Mutational analysis of an antibody Fv modelled against a VRR-NUC domain-containing protein

The target was a VRR-NUC domain-containing protein from Bacillota, possibly a single domain of it: MLEKDIEARLVRKVRELGGKAYKFESPGTLGVPDRLVCMPEGTAVFVELKAPGKTPRPNQLHRHQELRALGFPVFGCVDSLEAVDAFIGWLDLFCQINSAILSATLELYQDYQEMLDNAV

The starting Fv, with each chain numbered sequentially, was: VH: EVQLVESGAEVKKPGSSVKVSCMASGGTFSDYAFSWVRQAPGQGLEWMGGILPDTGITNYAQKFQGRVTITADASTSTVYMELSSLRSEDTAVYYCARYDYPDDVDDDFEFGVVWGQGTTVTVSS VL: QSALTQPASLSGSPGQSITISCSGSSSDIRDFEDVSWYQQHPGKAPKLIIYDDSKRPSGVSDRLSGSKSGTTASLTISGLQAEDEADYYCSSGATIRGEVFGGGTKLTVL

Predicted structure:
Amino acid sequence: MLEKDIEARLVRKVRELGGKAYKFESPGTLGVPDRLVCMPEGTAVFVELKAPGKTPRPNQLHRHQELRALGFPVFGCVDSLEAVDAFIGWLDLFCQINSAILSATLELYQDYQEMLDNAV
Amino acid sequence: EVQLVESGAEVKKPGSSVKVSCMASGGTFSDYAFSWVRQAPGQGLEWMGGILPDTGITNYAQKFQGRVTITADASTSTVYMELSSLRSEDTAVYYCARYDYPDDVDDDFEFGVVWGQGTTVTVSS
Amino acid sequence: QSALTQPASLSGSPGQSITISCSGSSSDIRDFEDVSWYQQHPGKAPKLIIYDDSKRPSGVSDRLSGSKSGTTASLTISGLQAEDEADYYCSSGATIRGEVFGGGTKLTVL
Repeated sequence: MLEKDIEARLVRKVRELGGKAYKFESPGTLGVPDRLVCMPEGTAVFVELKAPGKTPRPNQLHRHQELRALGFPVFGCVDSLEAVDAFIGWLDLFCQINSAILSATLELYQDYQEMLDNAV
Repeated sequence: EVQLVESGAEVKKPGSSVKVSCMASGGTFSDYAFSWVRQAPGQGLEWMGGILPDTGITNYAQKFQGRVTITADASTSTVYMELSSLRSEDTAVYYCARYDYPDDVDDDFEFGVVWGQGTTVTVSS
Repeated sequence: QSALTQPASLSGSPGQSITISCSGSSSDIRDFEDVSWYQQHPGKAPKLIIYDDSKRPSGVSDRLSGSKSGTTASLTISGLQAEDEADYYCSSGATIRGEVFGGGTKLTVL
């Protein structure tokens, strides 16, 4: 089983849930996670994919720690099909729990834009 | 060729339940997402709920929450929808739909949908 | 879940182009993602004709095109033909997390 097989299942299952698992790149910054998972309610989650039995490199672990310190969920070693399925179950639950909070955040952005459009 | 074969037409009394089956042929059953969509006579399409058979994740439209149950049986490649506490307003054609998201890691992928022929459920006294 | 607004009916002559609109709620833009279009002939199941706002499945005529701008999606049918006479539905949202359909548009070819 290759890392690409695990990545393909992640991408497919995120799409089935209505999200997008973008390739995440940061030129000039080593060790960023492989995928940024974005869900319709505004949820953002970072995912590091690995071939079975492989672990994150030291610079990846450092970036994962930085992202977690900023408050983002990071799944730092998704290395099997079962790990993908567990992530998808967690993601579904996480989105349900945060739906009302994310709705309020989006309304705040819309209200701000309306205020700008109406300003004299 | 991929087909969804739904169970036969049903005539039900108010207050009873109906369970419609949708047998999928072709492909690996657990690789797909499924949903149920109904259409009352002369009306539009109405999403009822969906299921990911491999994880067991289900979701239901709020209108049907508490009355609808969607299940899957991988051994028979069959998805079920059970609607309880039937009313005359539940008279409709009930479609199952199967959704295919290819295993493509790039953003340019082809999405597919296959529909069953529909199951007519008539609720009358 | 938010309703999507479509015109109830439209008509056109053979060879014309026609555009069917689909408007999402202005207060909740999350419900207007990855717009799909379905075609339904009388007595038949719906058929997917547009997904991901503008992509056509294999085997769907290039006379059909989709677009989206803000909270409005459009389906355009060019070179209108008799077989285009059908009901058309837009949808938005995740297929198993909550799909919202428009009310449908009956297209008549005169």

All structures and effects on binding described here were computed, and none was measured.

(1) Heavy-chain S30H and Y32F left the prediction essentially unchanged. Position 30 only grazed target K13 as either serine or histidine, and the ring at 32 remained marginal to target E16, now also brushing K13. Elsewhere, light-chain R97 lost a salt bridge to target D92. The starting Fv remained the working design.

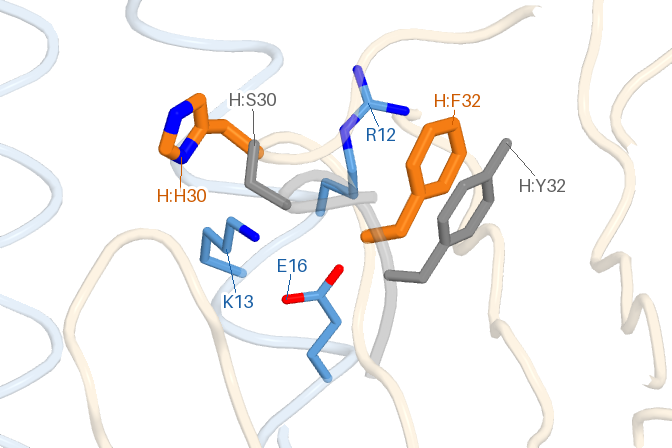
Heavy-chain Y32F and S30H near target R12, K13 and E16, with old side chains in gray, new ones in orange and target residues in blue. The close-ups each come from a single predicted structure, whose polar contacts are dashed; some don't hold up in repeat predictions, and the text doesn't count them.

(2) Light-chain I29S and R30L were neither favored nor disfavored by the calculation. Position 29 had no consistent contact before or after, and the leucine gave up the arginine's faint contact with target P40 and E41. Contacts appeared elsewhere, including a backbone hydrogen bond between light-chain I96 and target E16, but brought no net gain. Neither mutation was kept.

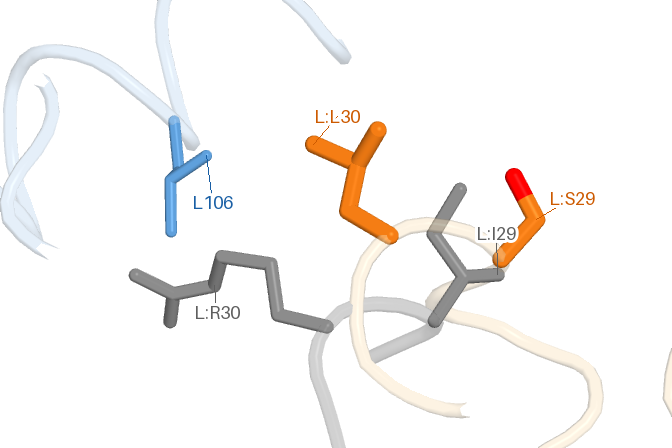
Light-chain R30L and I29S with target L106, the old binder overlaid on the new pose.

(3) With heavy-chain A33V and D104S, the modelled interface improved. In CDR-H1, valine packed against target E16, which alanine had scarcely reached. In CDR-H3, position 104 stayed peripheral, lying by target A8 and V11 instead of V11 and R15. Heavy-chain D31 gained a backbone hydrogen bond to target K13, heavy-chain Y101 packed on target R12 and light-chain T95 on target G18, although the light-chain R97 bridge to target D92 was lost. The valine may have filled a small gap, but its share could not be separated from the serine's. This variant became the working design.

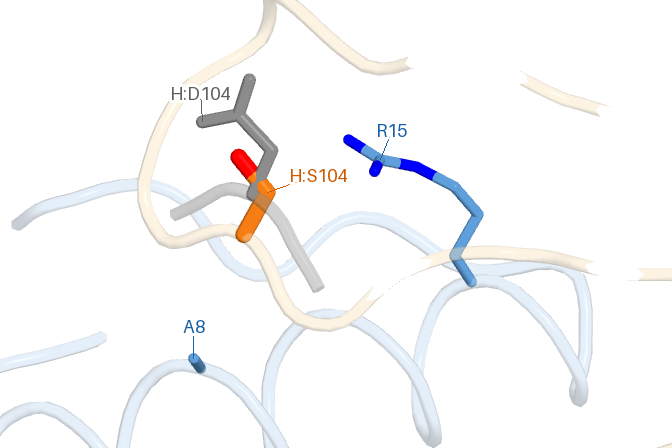
Heavy-chain D104S with target A8 and R15.

(4) The variant carrying light-chain T95G and R97Y came out behind in the prediction. In CDR-L3, threonine had packed on target E16 and G18, whereas glycine only skimmed that stretch. Tyrosine kept contact with target L17 and P40, reached M39 and C95 and hydrogen-bonded to D92, but could not reproduce the arginine's salt bridge to E41. Heavy-chain D31 also lost its bonds to target R9 and K13. The wider aromatic contact apparently did not repay these losses, and the pair was discarded.

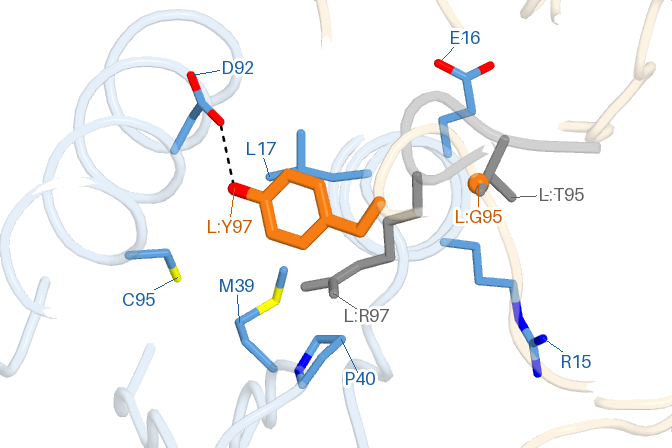
Light-chain R97Y and T95G with target R15, E16, L17, M39, P40, D92 and C95.

(5) Heavy-chain D107N with light-chain I96Y was strongly disfavored by the calculation. Position 107 stayed loosely associated with target R15 but no longer offered it an opposite charge. Tyrosine at 96 still packed on target L17 and added a hydrogen bond to D92, yet the backbone bond to E16 disappeared, as did that between heavy-chain D31 and target K13. The larger ring may have displaced the loop. The working design was retained.

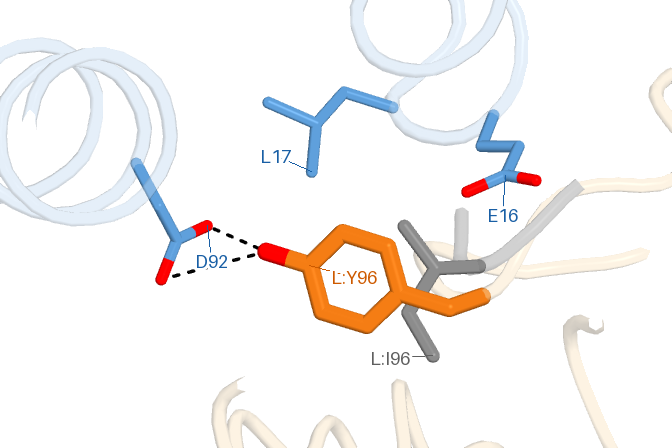
Light-chain I96Y with target E16, L17 and D92.

(6) Heavy-chain Y32W and light-chain R97F were predicted to destabilize the complex severely. Y32 had packed on and hydrogen-bonded to target R12, while R97 had bonded to the target L17 backbone and paired with E41. Phenylalanine has no polar side-chain group for such bonds, but the variant could not be placed reliably on the target, so its contacts offered no explanation. It was dropped.

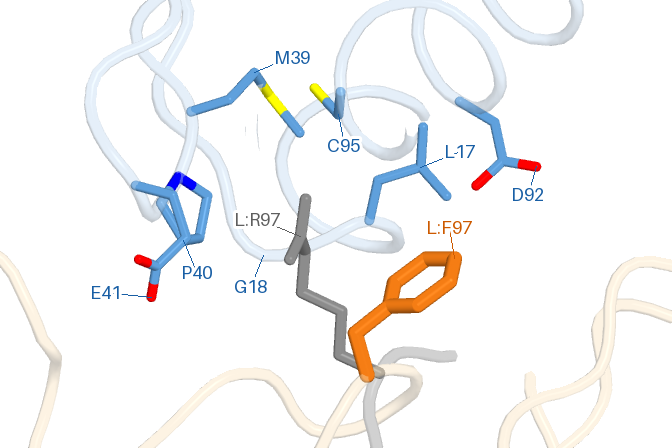
Light-chain R97F with target L17, G18, M39, P40, E41, D92 and C95.

(7) On introducing heavy-chain P53L and light-chain I96M, the modelled interface deteriorated. Neither residue at 53 made lasting contact with the target, so any effect there was presumably indirect, through the shape of CDR-H2. Methionine packed on target E16 and L17 but lacked the backbone bond to E16, which the branched isoleucine may have helped to position. Neither mutation was carried forward.

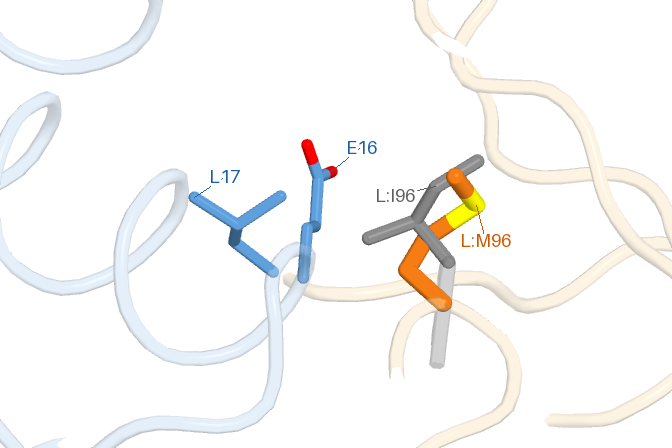
Light-chain I96M with target E16 and L17.

(8) Heavy-chain V33A combined with light-chain T95I fell far behind in the prediction. Both original residues had packed on target E16, and the threonine also on G18. Shrinking one and enlarging the other may have spoiled that fit, but no dependable binding geometry emerged to test the idea. The working design kept V33 and T95.

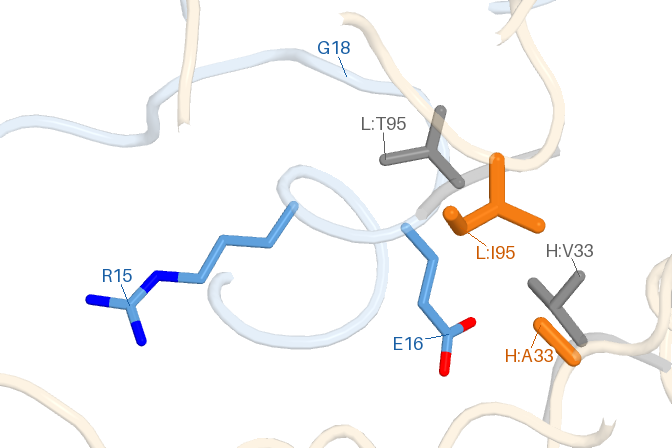
Light-chain T95I and heavy-chain V33A with target R15, E16 and G18.

(9) The calculation heavily disfavored heavy-chain S104I with light-chain R97Y. Position 104 exchanged slight contact with target A8 and V11 for a backbone hydrogen bond to R15, while neighboring heavy-chain V105 lost its bond to target R35, suggesting a shift in CDR-H3. Tyrosine again bonded to target D92, but the E41 salt bridge, the P40 packing and the bond to the L17 backbone were gone. The variant was set aside.

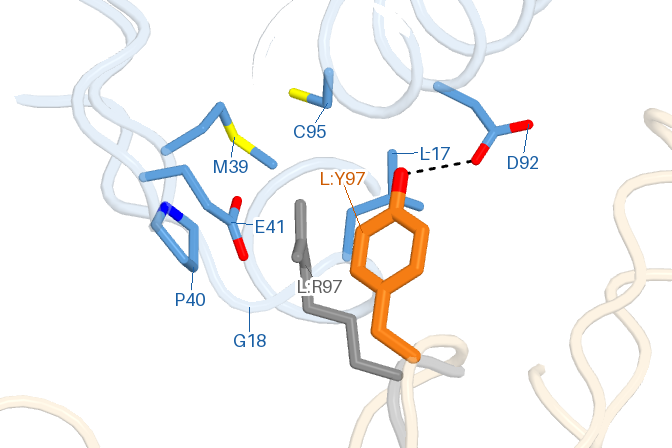
Light-chain R97Y with target L17, G18, M39, P40, E41, D92 and C95.

(10) With heavy-chain Y32E and D103Q, the modelled interface deteriorated sharply. D103 had formed salt bridges with target R9 and R12, whereas neutral glutamine made only glancing contact with A8 and R12. Glutamate at 32 gave up the tyrosine's hold on target R12 and put a negative charge near E16. Both mutations thus loosened contact with the same arginine, which a new bridge from light-chain D52 to target R15 apparently could not offset. Both were rejected.

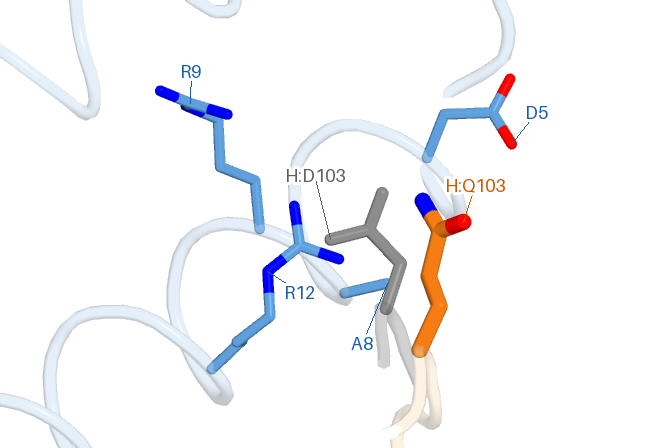
Heavy-chain D103Q with target D5, A8, R9 and R12.

(11) Heavy-chain D106N and light-chain T95I were predicted to destabilize the complex. D106 had only brushed target R15, and T95 had packed on target E16 and G18, but neither replacement held a stable contact. The backbone bond from light-chain I96 to target E16 vanished, along with the heavy-chain D31 bonds to target R9 and K13. Greater hydrophobicity at 95 therefore produced no extra packing, and the working design stood.

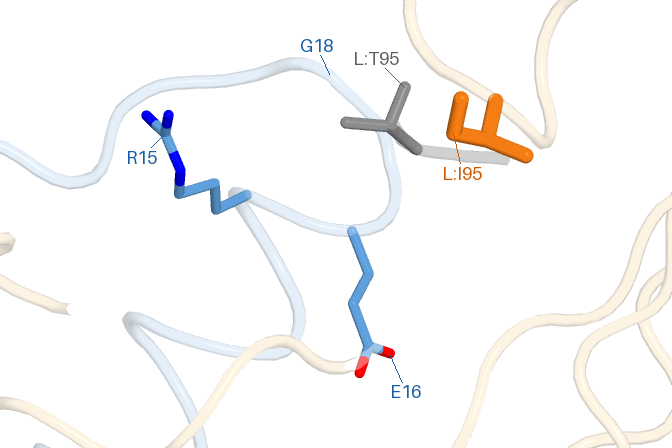
Light-chain T95I with target R15, E16 and G18.

(12) Pairing heavy-chain S104L with light-chain R97Y put the variant far behind in the prediction. A small residue at the edge of the interface became bulky, and the charged partner of target E41 was removed. The modelled arrangement was too uncertain for new contacts to be read, although the outcome resembled that of variant 9. It was not adopted.

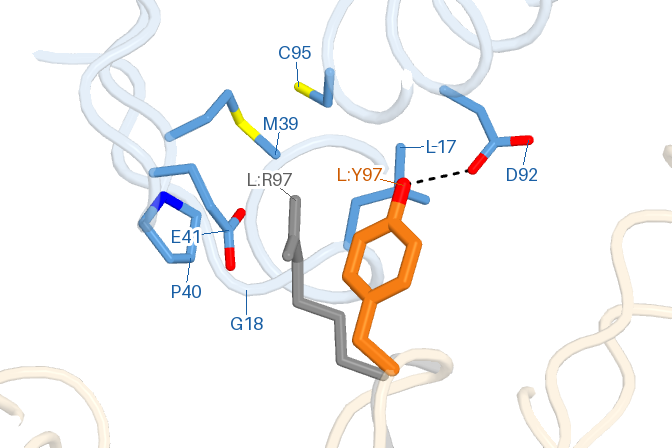
Light-chain R97Y with target L17, G18, M39, P40, E41, D92 and C95.

(13) Heavy-chain I57H and light-chain R97H were strongly disfavored by the calculation. Histidine at 57 hydrogen-bonded to target D92 but surrendered the isoleucine's hydrophobic contact with I88. Histidine at 97 preserved the interactions with target L17 but lost P40 and E41, plausibly because it is shorter than arginine and mostly uncharged. The working design was unchanged.

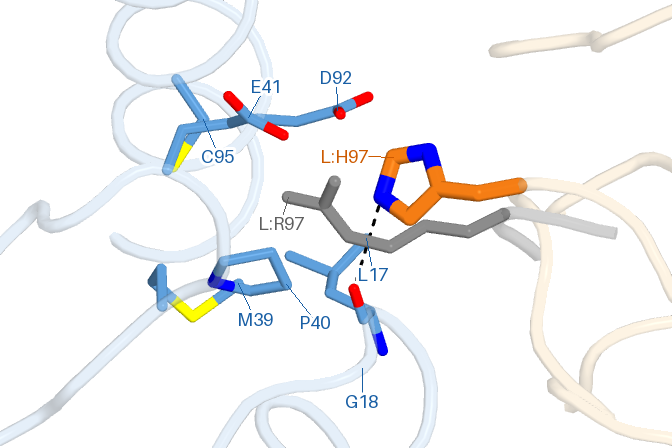
Light-chain R97H with target L17, G18, M39, P40, E41, D92 and C95.

(14) The modelled interface deteriorated with heavy-chain I57M and D103A. Methionine packed on target D92 but, like histidine, missed I88. Alanine packed on target A8 and R12 without the aspartate's salt bridges, and heavy-chain D31 again lost its bonds to target R9 and K13. A new bridge between heavy-chain D107 and target R35 seemed insufficient compensation, and the pair was discarded.

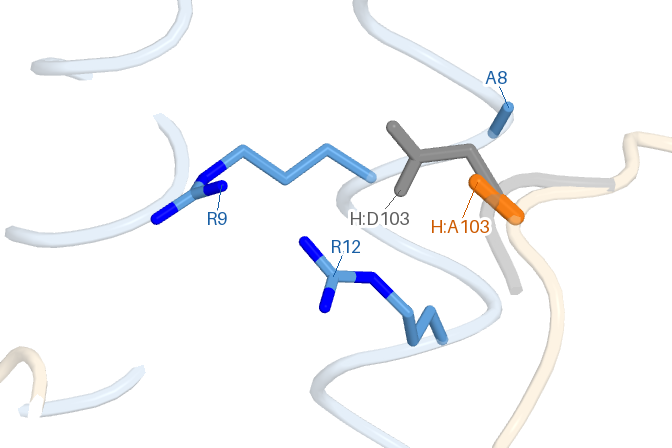
Heavy-chain D103A with target A8, R9 and R12.

(15) Heavy-chain D54K and T55I were predicted to stabilize the complex. In CDR-H2, lysine removed a like-charge approach to target D85, though it introduced another with R9. Isoleucine kept the threonine's packing on target D85 and extended it to I88. Heavy-chain D31 gained a salt bridge to target K13, while heavy-chain V105 lost its bond to target R35. The added hydrophobic contact was a plausible source of the gain, but neither mutation was tested alone. Both entered the working design.

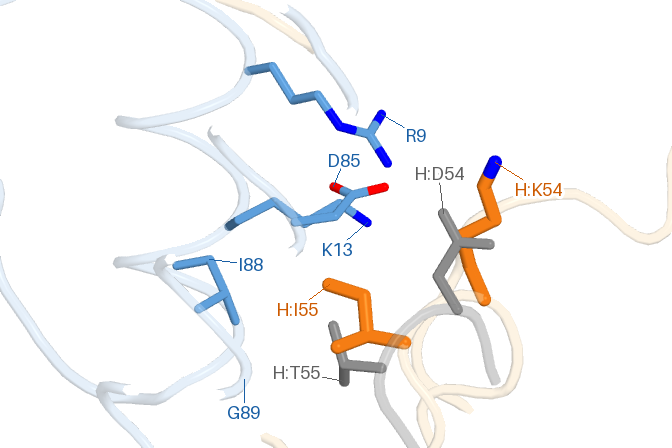
Heavy-chain T55I and D54K with target R9, K13, D85, I88 and G89.

(16) Reverting two heavy-chain positions, through I55T and S104D, left the variant far behind in the prediction. Threonine lost target I88 and scarcely met D85. Position 104 remained peripheral, but heavy-chain D106 lost a backbone bond to target R15. Bonds gained by heavy-chain V105 to target R35 and by light-chain D34 to target R15 did not compensate. K54 was evidently insufficient without I55, S104 or both, and these were retained.

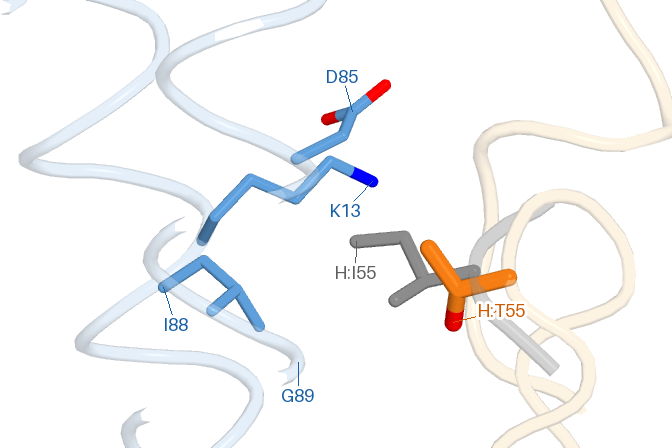
Heavy-chain I55T with target K13, D85, I88 and G89.

(17) Light-chain R30L and I96P were predicted to destabilize the complex substantially. Leucine reached target L106, where arginine had made no regular contact. Proline, which lacks an amide hydrogen and restricts the backbone, kept the packing on target L17 but lost the bond to E16. Light-chain T95 and R97 also lost their packing on target G18 and P40, respectively. Because R30L had been tolerated in variant 2, proline was the likelier cause. The variant was rejected.

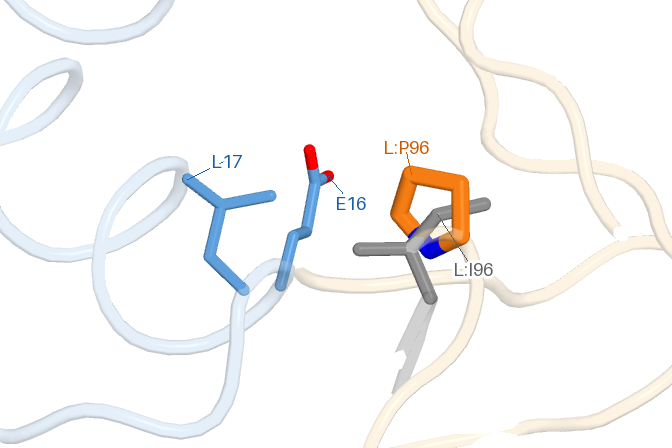
Light-chain I96P with target E16 and L17.

The best design was variant 15, carrying heavy-chain A33V, D54K, T55I and D104S with an unaltered light chain. It came out far ahead of the starting Fv in the prediction, with a confidently modelled interface.

Its sequence was: VH: EVQLVESGAEVKKPGSSVKVSCMASGGTFSDYVFSWVRQAPGQGLEWMGGILPKIGITNYAQKFQGRVTITADASTSTVYMELSSLRSEDTAVYYCARYDYPDSVDDDFEFGVVWGQGTTVTVSS VL: QSALTQPASLSGSPGQSITISCSGSSSDIRDFEDVSWYQQHPGKAPKLIIYDDSKRPSGVSDRLSGSKSGTTASLTISGLQAEDEADYYCSSGATIRGEVFGGGTKLTVL

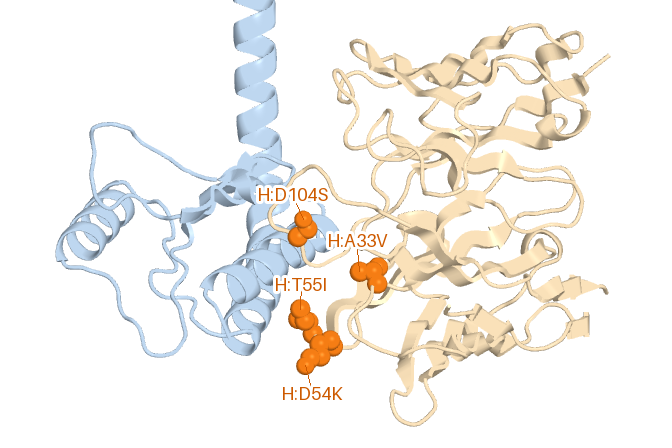
The final complex, with the target in pale blue, the binder in pale orange and side chains that differ from the start as orange spheres.

Since mutations were always paired, preferences at single positions remain inferences. The predictions favor acidic residues facing the target's basic helix: heavy-chain D31 against R9 and K13, D103 against R12, and D107 against R15, where heavy-chain Y101 and F109 supply aromatic packing. They favor branched aliphatic residues at heavy-chain 33, against target E16, and at heavy-chain 55 and 57, against target D85, I88 and D92. Around target E16 to G18, they favor light-chain T95 and a backbone-bonded I96, with the long, positive light-chain R97 reaching target E41. They disfavor neutralizing the CDR-H3 aspartates at 103, 106 and 107, putting bulk or negative charge at heavy-chain 104, placing tryptophan or glutamate at heavy-chain 32, and trading the CDR-L3 contacts for aromatic rings or proline, even where a new hydrogen bond to target D92 results.